The target is a type II toxin-antitoxin system RelE/ParE family toxin from Nostoc sp., possibly just one domain of it.

Target sequence (residues written without a prefix): MNTQYLTSFLKDIKALKSTPHFESIKVLAFEEIPNTLSFTEITNIKKLKGYDNAYRIKIGNYRIGIIFDGETIIF

Starting antibody Fv (H: for heavy, L: for light, each chain numbered sequentially): VH: QVHLVQSGAEVKEPGSSVTVSCKASGGTFELFYISWVRQAPGQGLEWMGGILIIVEWKTSAQRFQGRVTFTADESTTTVYMDLSSLRSDDTAVYYCARIMPKLNPYGVLELLGPLESWGQGTLVTVSS VL: EIVMTQSPATLSLSSGERATLSCRASRSVGSWLAWYQQKPGQAPRLLIYDASNRATGFSARFAGSGSGTEFTLTISSLQSEDSAIYYCQQSLSLLSITFGQGTKVEIK

Computed backbone of the complex, before any changes:
Amino acid sequence: MNTQYLTSFLKDIKALKSTPHFESIKVLAFEEIPNTLSFTEITNIKKLKGYDNAYRIKIGNYRIGIIFDGETIIF
Amino acid sequence: QVHLVQSGAEVKEPGSSVTVSCKASGGTFELFYISWVRQAPGQGLEWMGGILIIVEWKTSAQRFQGRVTFTADESTTTVYMDLSSLRSDDTAVYYCARIMPKLNPYGVLELLGPLESWGQGTLVTVSS
Amino acid sequence: EIVMTQSPATLSLSSGERATLSCRASRSVGSWLAWYQQKPGQAPRLLIYDASNRATGFSARFAGSGSGTEFTLTISSLQSEDSAIYYCQQSLSLLSITFGQGTKVEIK
Repeated sequence: MNTQYLTSFLKDIKALKSTPHFESIKVLAFEEIPNTLSFTEITNIKKLKGYDNAYRIKIGNYRIGIIFDGETIIF
Repeated sequence: QVHLVQSGAEVKEPGSSVTVSCKASGGTFELFYISWVRQAPGQGLEWMGGILIIVEWKTSAQRFQGRVTFTADESTTTVYMDLSSLRSDDTAVYYCARIMPKLNPYGVLELLGPLESWGQGTLVTVSS
Repeated sequence: EIVMTQSPATLSLSSGERATLSCRASRSVGSWLAWYQQKPGQAPRLLIYDASNRATGFSARFAGSGSGTEFTLTISSLQSEDSAIYYCQQSLSLLSITFGQGTKVEIK
């Protein structure tokens, strides 16, 4: 999957350096999702009501917002 | 514009380690992905890995896993490549290079892409 | 791993001729392909990105094309300063960046 990242997302991850979720969020965003062959293979994902192409992925107590335009996932 | 300046040439013994530095100027250093590419004499380009500085996300090519480490120092805007257990076939010019930032008007960065800015290269010679 | 294969290995042409360099990927890389020019003793320079976008500082004589698995770099009127080795590179994933083996372009 092609991925792009908002600078605000990257700064949010930096702010989580001292938390137990820091490594798992990095692995999800930079390794797991980019290596996924199709959008339908992504687990723990739900579409957000009232938004076109907006979804969230759940990791523990965190929800990661994404946009999917049919080709690119934007974090 | 982003400029990358690397440390000077090194001559090393087999079995030792080397550190090559890559100092950046211009741009917003924490948002850089710095990639490392080497070129043995008369040979093509070989990607070694890299680091996304803001979150310290590191990648390495499989053939270098266990031998290569990337670090960054934001206070000096410098990235380091450490290669251990050197052998003669590690003799090469080592380049640092920055992934081209593709920023749309909405502040979205594409972190995958070509290597836009290159350092001048650092010759590492592993003697016998 | 995506294997990038370039042809020919060497292209010897006269000044003013049209040079055509080929790059093939072992699987589709979409439009995520770059070309680099490297002269002796110098670092590579980014020449083409996203298959067809020319980098700053290169003449309109350089044109990239292709998508998927087949890509072409064309130099429309070869100049002496174009003598160099040209590399293609897939830029689909930061997890596995790969280069072609290079095409040497030389002037007769």

All structures and binding changes here are computational predictions, not experimental observations.

## Variant 1: H:E56→D

The substitution is H:E56→D, and the predicted verdict is neutral for binding. In CDR-H2, the glutamate only brushes the target's K17 and K26. Aspartate keeps the negative charge on a shorter side chain and shows a backbone hydrogen bond to K26, but no longer reaches K17. The exchange seems to even out, so the starting design remains the running best.

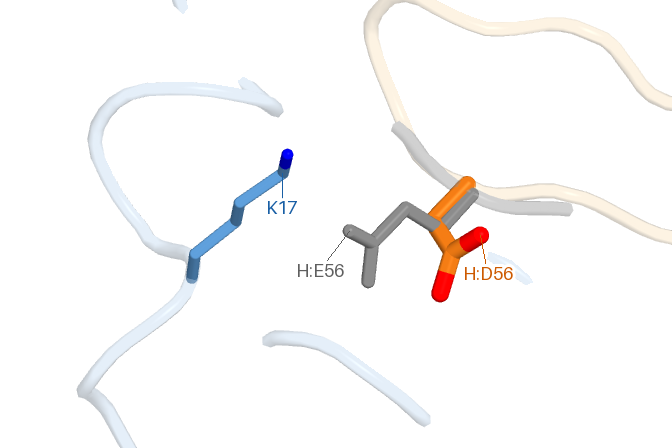
H:E56→D near K17, with the old side chain in gray, the new one in orange and the target's residues in blue. The close-ups each come from a single predicted structure, whose polar contacts are dashed; a bond that most other predictions lack is treated as absent in the text.

## Variant 2: H:Y106→H

What H:Y106→H produces is essentially unaltered predicted binding. This CDR-H3 tyrosine grazes the target's L6, and the smaller, more polar histidine does the same. With so little contact, the choice between these rings probably matters little. The tyrosine stays.

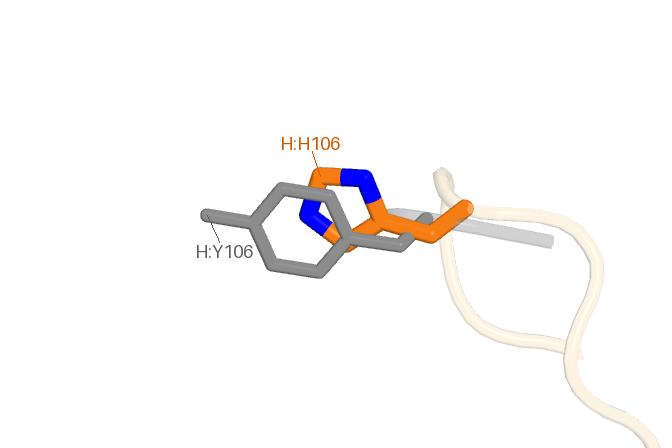
H:Y106→H, with no target residue close enough to be drawn.

## Variant 3: H:L52→F

Against the running best, H:L52→F likely wins on predicted binding. The CDR-H2 leucine rests against F30, while phenylalanine reaches both F30 and L10. Nearby H:V55 also picks up contact with L10.

L10 and F30 are nonpolar side chains on helical parts of the target. A larger, flat ring plausibly covers the patch they form more completely than leucine can. This variant becomes the running best.

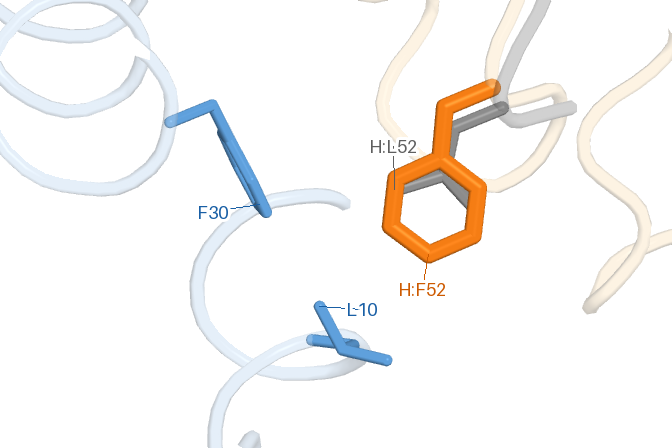
H:L52→F beside L10 and F30.

## Variant 4: H:F52→W/H:G107→A

With H:F52→W/H:G107→A in place, the binder is predicted to underperform the running best. Tryptophan keeps L10 and F30 and extends to Y5. In CDR-H3, however, the backbone-to-backbone hydrogen bond between H:G107 and T7 disappears, leaving alanine in only faint contact with Y5 and L6. H:W57 also loses its hydrogen bond to E31.

The bulkier ring might displace its neighbors, or the added methyl might shift the loop. Neither substitution is tested alone, so the cause stays open, and both are dropped.

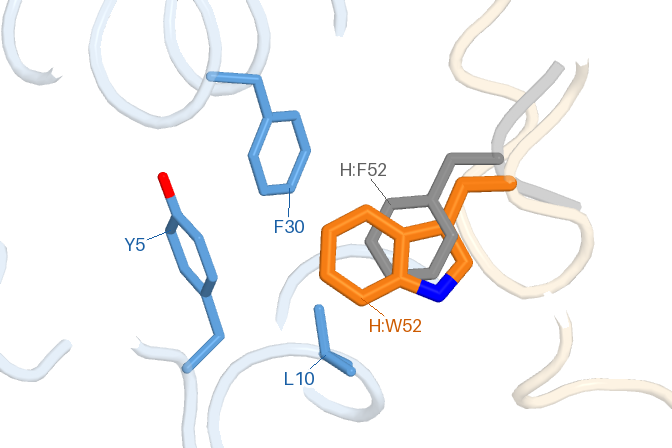
H:F52→W with Y5, L10 and F30.

## Variant 5: H:F52→L/H:W57→I

The change is H:F52→L/H:W57→I, and the predicted verdict is strongly destabilizing for binding. In the running best, H:F52 covers L10 and F30, while H:W57, also in CDR-H2, lies against F30 and E31 and hydrogen-bonds to E31. The variant cannot be placed reliably on the target, so its contacts are unknown.

Both aromatic rings at F30 are gone, and isoleucine has no side-chain hydrogen bond donor. The starting design tolerates leucine at H:52, which casts suspicion on the isoleucine or on the combination. Neither is kept.

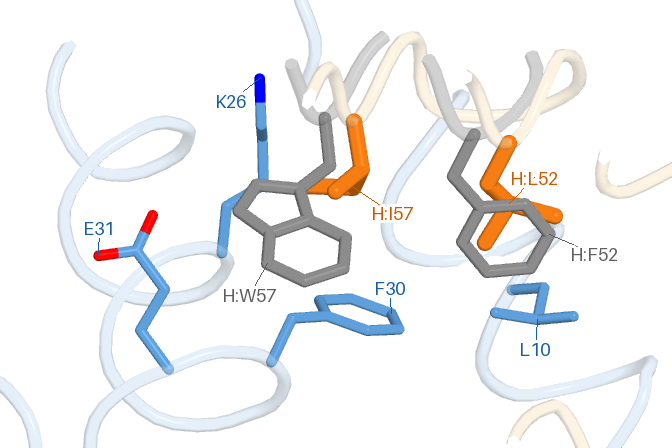
H:F52→L/H:W57→I, shown with L10, K26, F30 and E31.

## Variant 6: H:V108→I

H:V108→I leaves predicted binding about where it was. This CDR-H3 valine sits against Q4 and L6 on a target strand. Isoleucine keeps both and uses its extra carbon to reach I74. That is a reasonable hydrophobic match, but apparently too small an addition to matter alone, and the running best keeps valine.

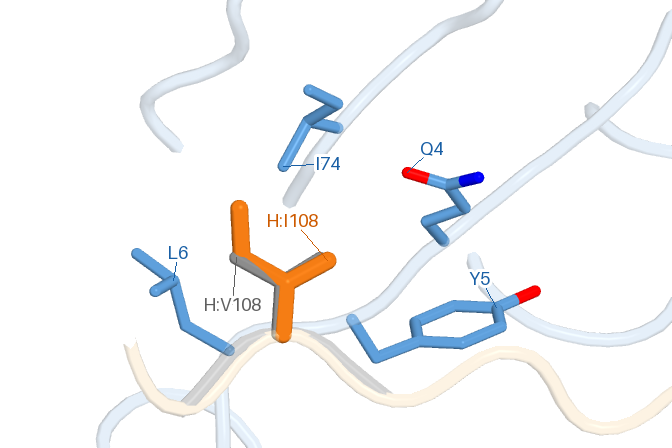
H:V108→I among Q4, Y5, L6 and I74.

## Variant 7: H:W57→Y

Against the running best, H:W57→Y likely loses on predicted binding. Like tryptophan, tyrosine contacts F30 and E31 and hydrogen-bonds to E31, so the contacts do not explain the loss. Perhaps the broader indole covers this helix better, or its NH meets E31 at a better angle than a hydroxyl does. Tryptophan stays.

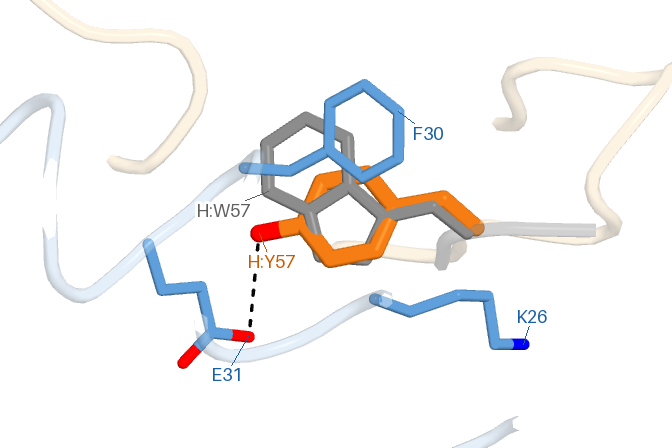
H:W57→Y facing K26, F30 and E31.

## Variant 8: H:G107→D/H:V108→I

With H:G107→D/H:V108→I in place, the binder is predicted to outbind the running best. Aspartate preserves the backbone hydrogen bond that glycine makes with T7 and adds side-chain contact with that residue. Isoleucine again adds I74 to Q4 and L6.

Since H:V108→I alone ties on this same background, the gain probably comes from the aspartate or from the two working together. T7 begins a helical stretch, where an acidic neighbor is often welcome. The result also argues that H:107 need not be glycine, whatever happens with alanine in variant 4. Both substitutions are carried forward.

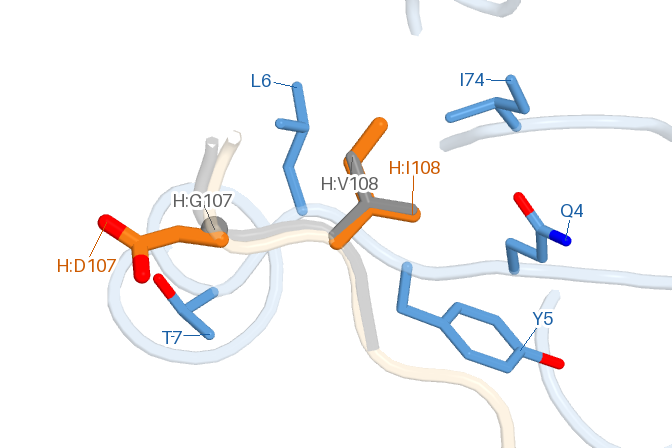
H:G107→D/H:V108→I alongside Q4, Y5, L6, T7 and I74.

## Variant 9: H:W57→Y

The substitution is H:W57→Y, now with the updated CDR-H3, and the predicted verdict is strongly destabilizing for binding. Tyrosine retains the F30 and E31 contacts, including the hydrogen bond, and also touches K26. Elsewhere, H:L31 and H:D107 both lose their packing against T7. Changing this ring may alter how the whole Fv sits on the target. The running best is unchanged.

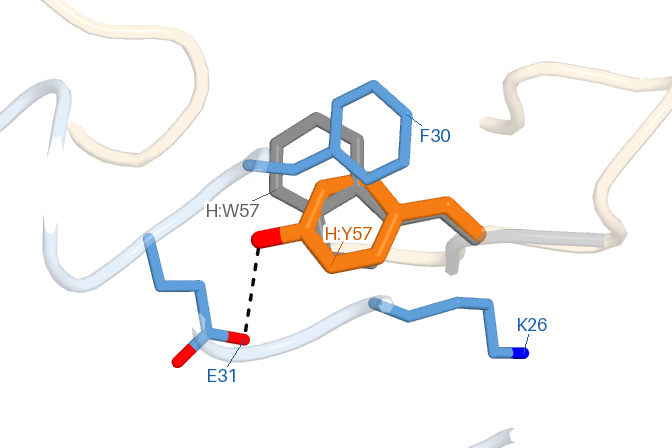
H:W57→Y next to K26, F30 and E31.

## Variant 10: L:L95→Q

What L:L95→Q produces is tighter predicted binding. The CDR-L3 leucine lies against E31, a charged residue to which it can offer only nonpolar contact. Glutamine keeps that contact and adds a hydrogen bond to N35. An amide that both donates and accepts hydrogen bonds seems better suited to this polar part of the helix. This variant is the new running best.

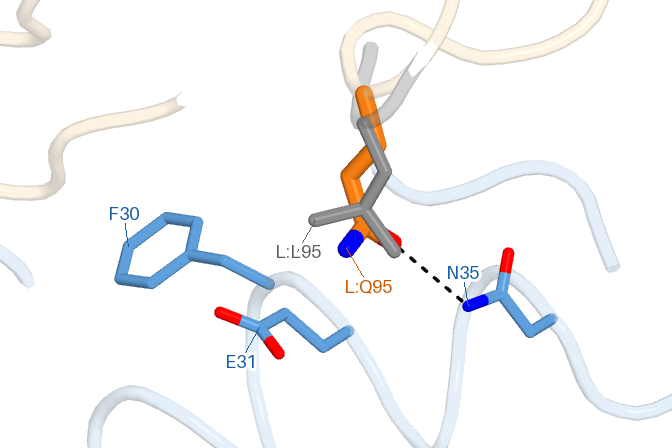
L:L95→Q with F30, E31 and N35.

## Variant 11: H:W57→Y/L:S96→T

Against the running best, H:W57→Y/L:S96→T likely loses by a wide margin on predicted binding. Tyrosine reproduces tryptophan's contacts with F30 and E31, and neither serine nor threonine at L:96, in CDR-L3, engages the target consistently. H:E56 gains contact with K17 and H:L111 with Y5 and F30, while H:E110 loses a hydrogen bond to Q4.

Tyrosine is the likelier cause, given variants 7 and 9, although the threonine's own effect is unknown. Both are dropped.

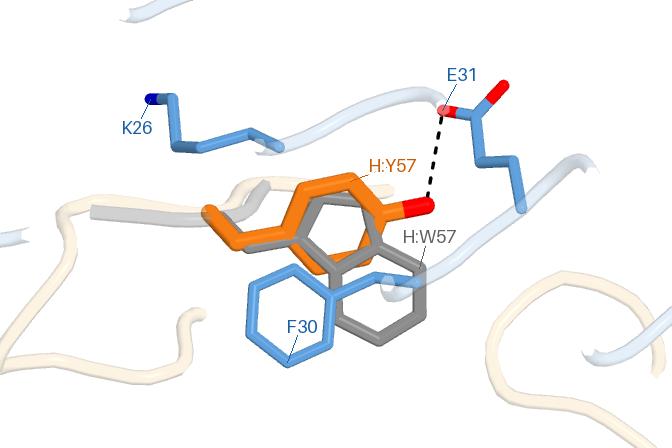
H:W57→Y near K26, F30 and E31.

## Variant 12: L:S93→G

With L:S93→G in place, the binder is predicted to fall short of the running best. The serine makes only glancing contact with N35, glycine has no lasting contact, and H:E56 gains packing against K17. These small differences hardly account for the result. Glycine may loosen CDR-L3, the loop that presents L:Q95 to the target. Serine is retained.

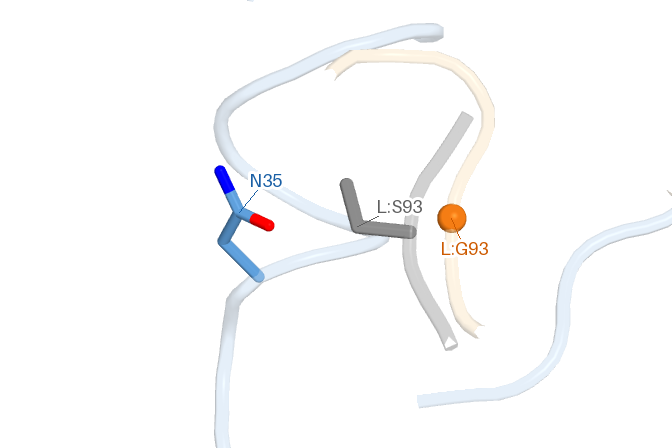
L:S93→G near N35.

## Variant 13: H:W57→Y

The change is H:W57→Y, this time alone on the L:Q95 background, and the predicted verdict is strongly destabilizing for binding. Tyrosine keeps F30 and the E31 hydrogen bond and adds K26. H:V55 gains packing against K26 and H:L111 against Y5 and F30, but the bond from H:E110 to Q4 is lost again.

So the threonine in variant 11 is not needed for a large drop. Tyrosine loses on every background tried despite keeping tryptophan's partners, which suggests that the exact ring shape matters. Tryptophan stays.

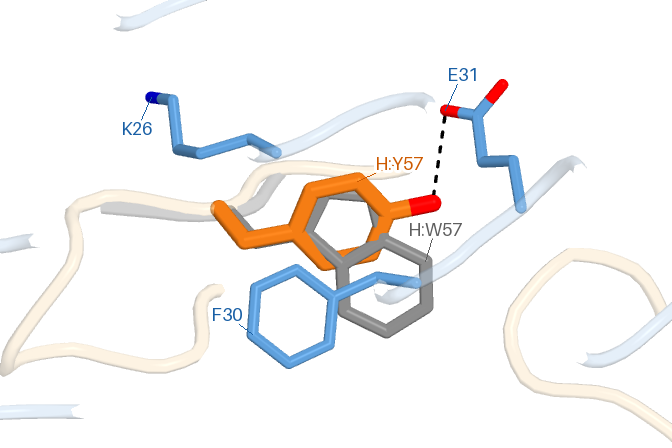
H:W57→Y with K26, F30 and E31.

## Variant 14: H:E30→Y/H:L109→F

What H:E30→Y/H:L109→F produces is much weaker predicted binding. In CDR-H1, glutamate forms a salt bridge with K14, whereas the uncharged tyrosine only skims K11. In CDR-H3, phenylalanine keeps the leucine's backbone hydrogen bond with Y5 and adds contact with T7 and L10. H:L111 gains Y5 and F30, but H:L31 leaves T7 and H:I108 leaves I74.

The missing salt bridge is a plausible cost, and so is crowding by the new phenylalanine. This variant cannot separate them, and neither substitution is kept.

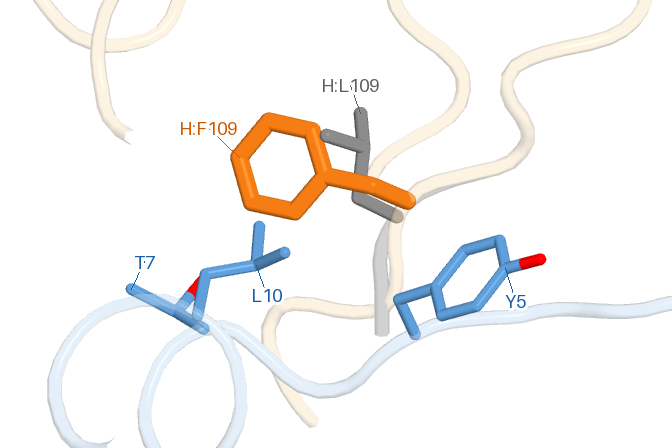
H:L109→F beside Y5, T7 and L10.

## Variant 15: H:L111→I

Against the running best, H:L111→I likely loses heavily on predicted binding. This CDR-H3 leucine has no persistent target contact in the running best. Isoleucine settles against Y5 and F30 and H:E56 gains packing against K17, but H:E110 loses its hydrogen bond to Q4.

Isoleucine branches closer to the backbone, which could reshape the loop and pull its neighbor out of position. The same bond disappears in variants 11 and 13, though that does not prove it is the cause. Leucine stays.

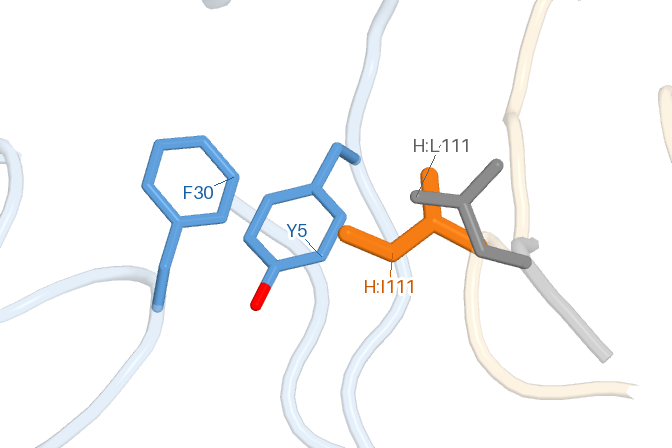
H:L111→I with Y5 and F30.

The best design overall is variant 10, carrying H:L52→F/H:G107→D/H:V108→I/L:L95→Q. It is predicted to bind far better than the starting design, with moderate confidence in the modelled interface.

Final sequence: VH: QVHLVQSGAEVKEPGSSVTVSCKASGGTFELFYISWVRQAPGQGLEWMGGIFIIVEWKTSAQRFQGRVTFTADESTTTVYMDLSSLRSDDTAVYYCARIMPKLNPYDILELLGPLESWGQGTLVTVSS VL: EIVMTQSPATLSLSSGERATLSCRASRSVGSWLAWYQQKPGQAPRLLIYDASNRATGFSARFAGSGSGTEFTLTISSLQSEDSAIYYCQQSLSLQSITFGQGTKVEIK

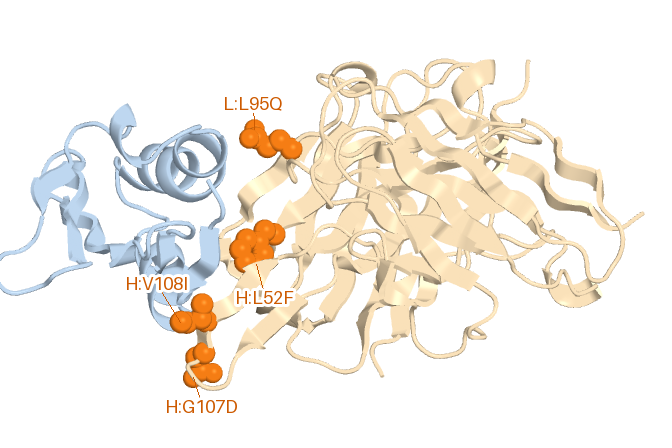
The whole final complex, with the target in pale blue, the binder in pale orange and the side chains that differ from the start as orange spheres.

On the target's helices, the predictions favor a hydrophobic CDR-H2: phenylalanine at H:52 across L10 and F30, tryptophan at H:57 against F30 and E31, and H:I54 and H:V55 around L10. Acidic residues meet the neighboring lysines, with H:E30 and framework H:E74 pairing with K14, and H:E56 with K17. Near E31 and N35, glutamine at L:95 is preferred to leucine.

Along the target's N-terminal segment, they favor a CDR-H3 that keeps its backbone hydrogen bonds, from H:107 to T7 and from H:109 to Y5. The best combination found has aspartate at H:107, isoleucine at H:108 reaching L6 and I74, and H:E110 hydrogen-bonding to N2 and Q4.

The predictions disfavor tyrosine at H:57, isoleucine at H:111 and glycine at L:93. Tryptophan at H:52, isoleucine at H:57, alanine at H:107, tyrosine at H:30, phenylalanine at H:109 and threonine at L:96 appear only in losing pairs, so their individual effects are uncertain. Extra contacts alone are a poor guide here, since several variants add packing while giving up established hydrogen bonds or a salt bridge, and are predicted to bind more weakly.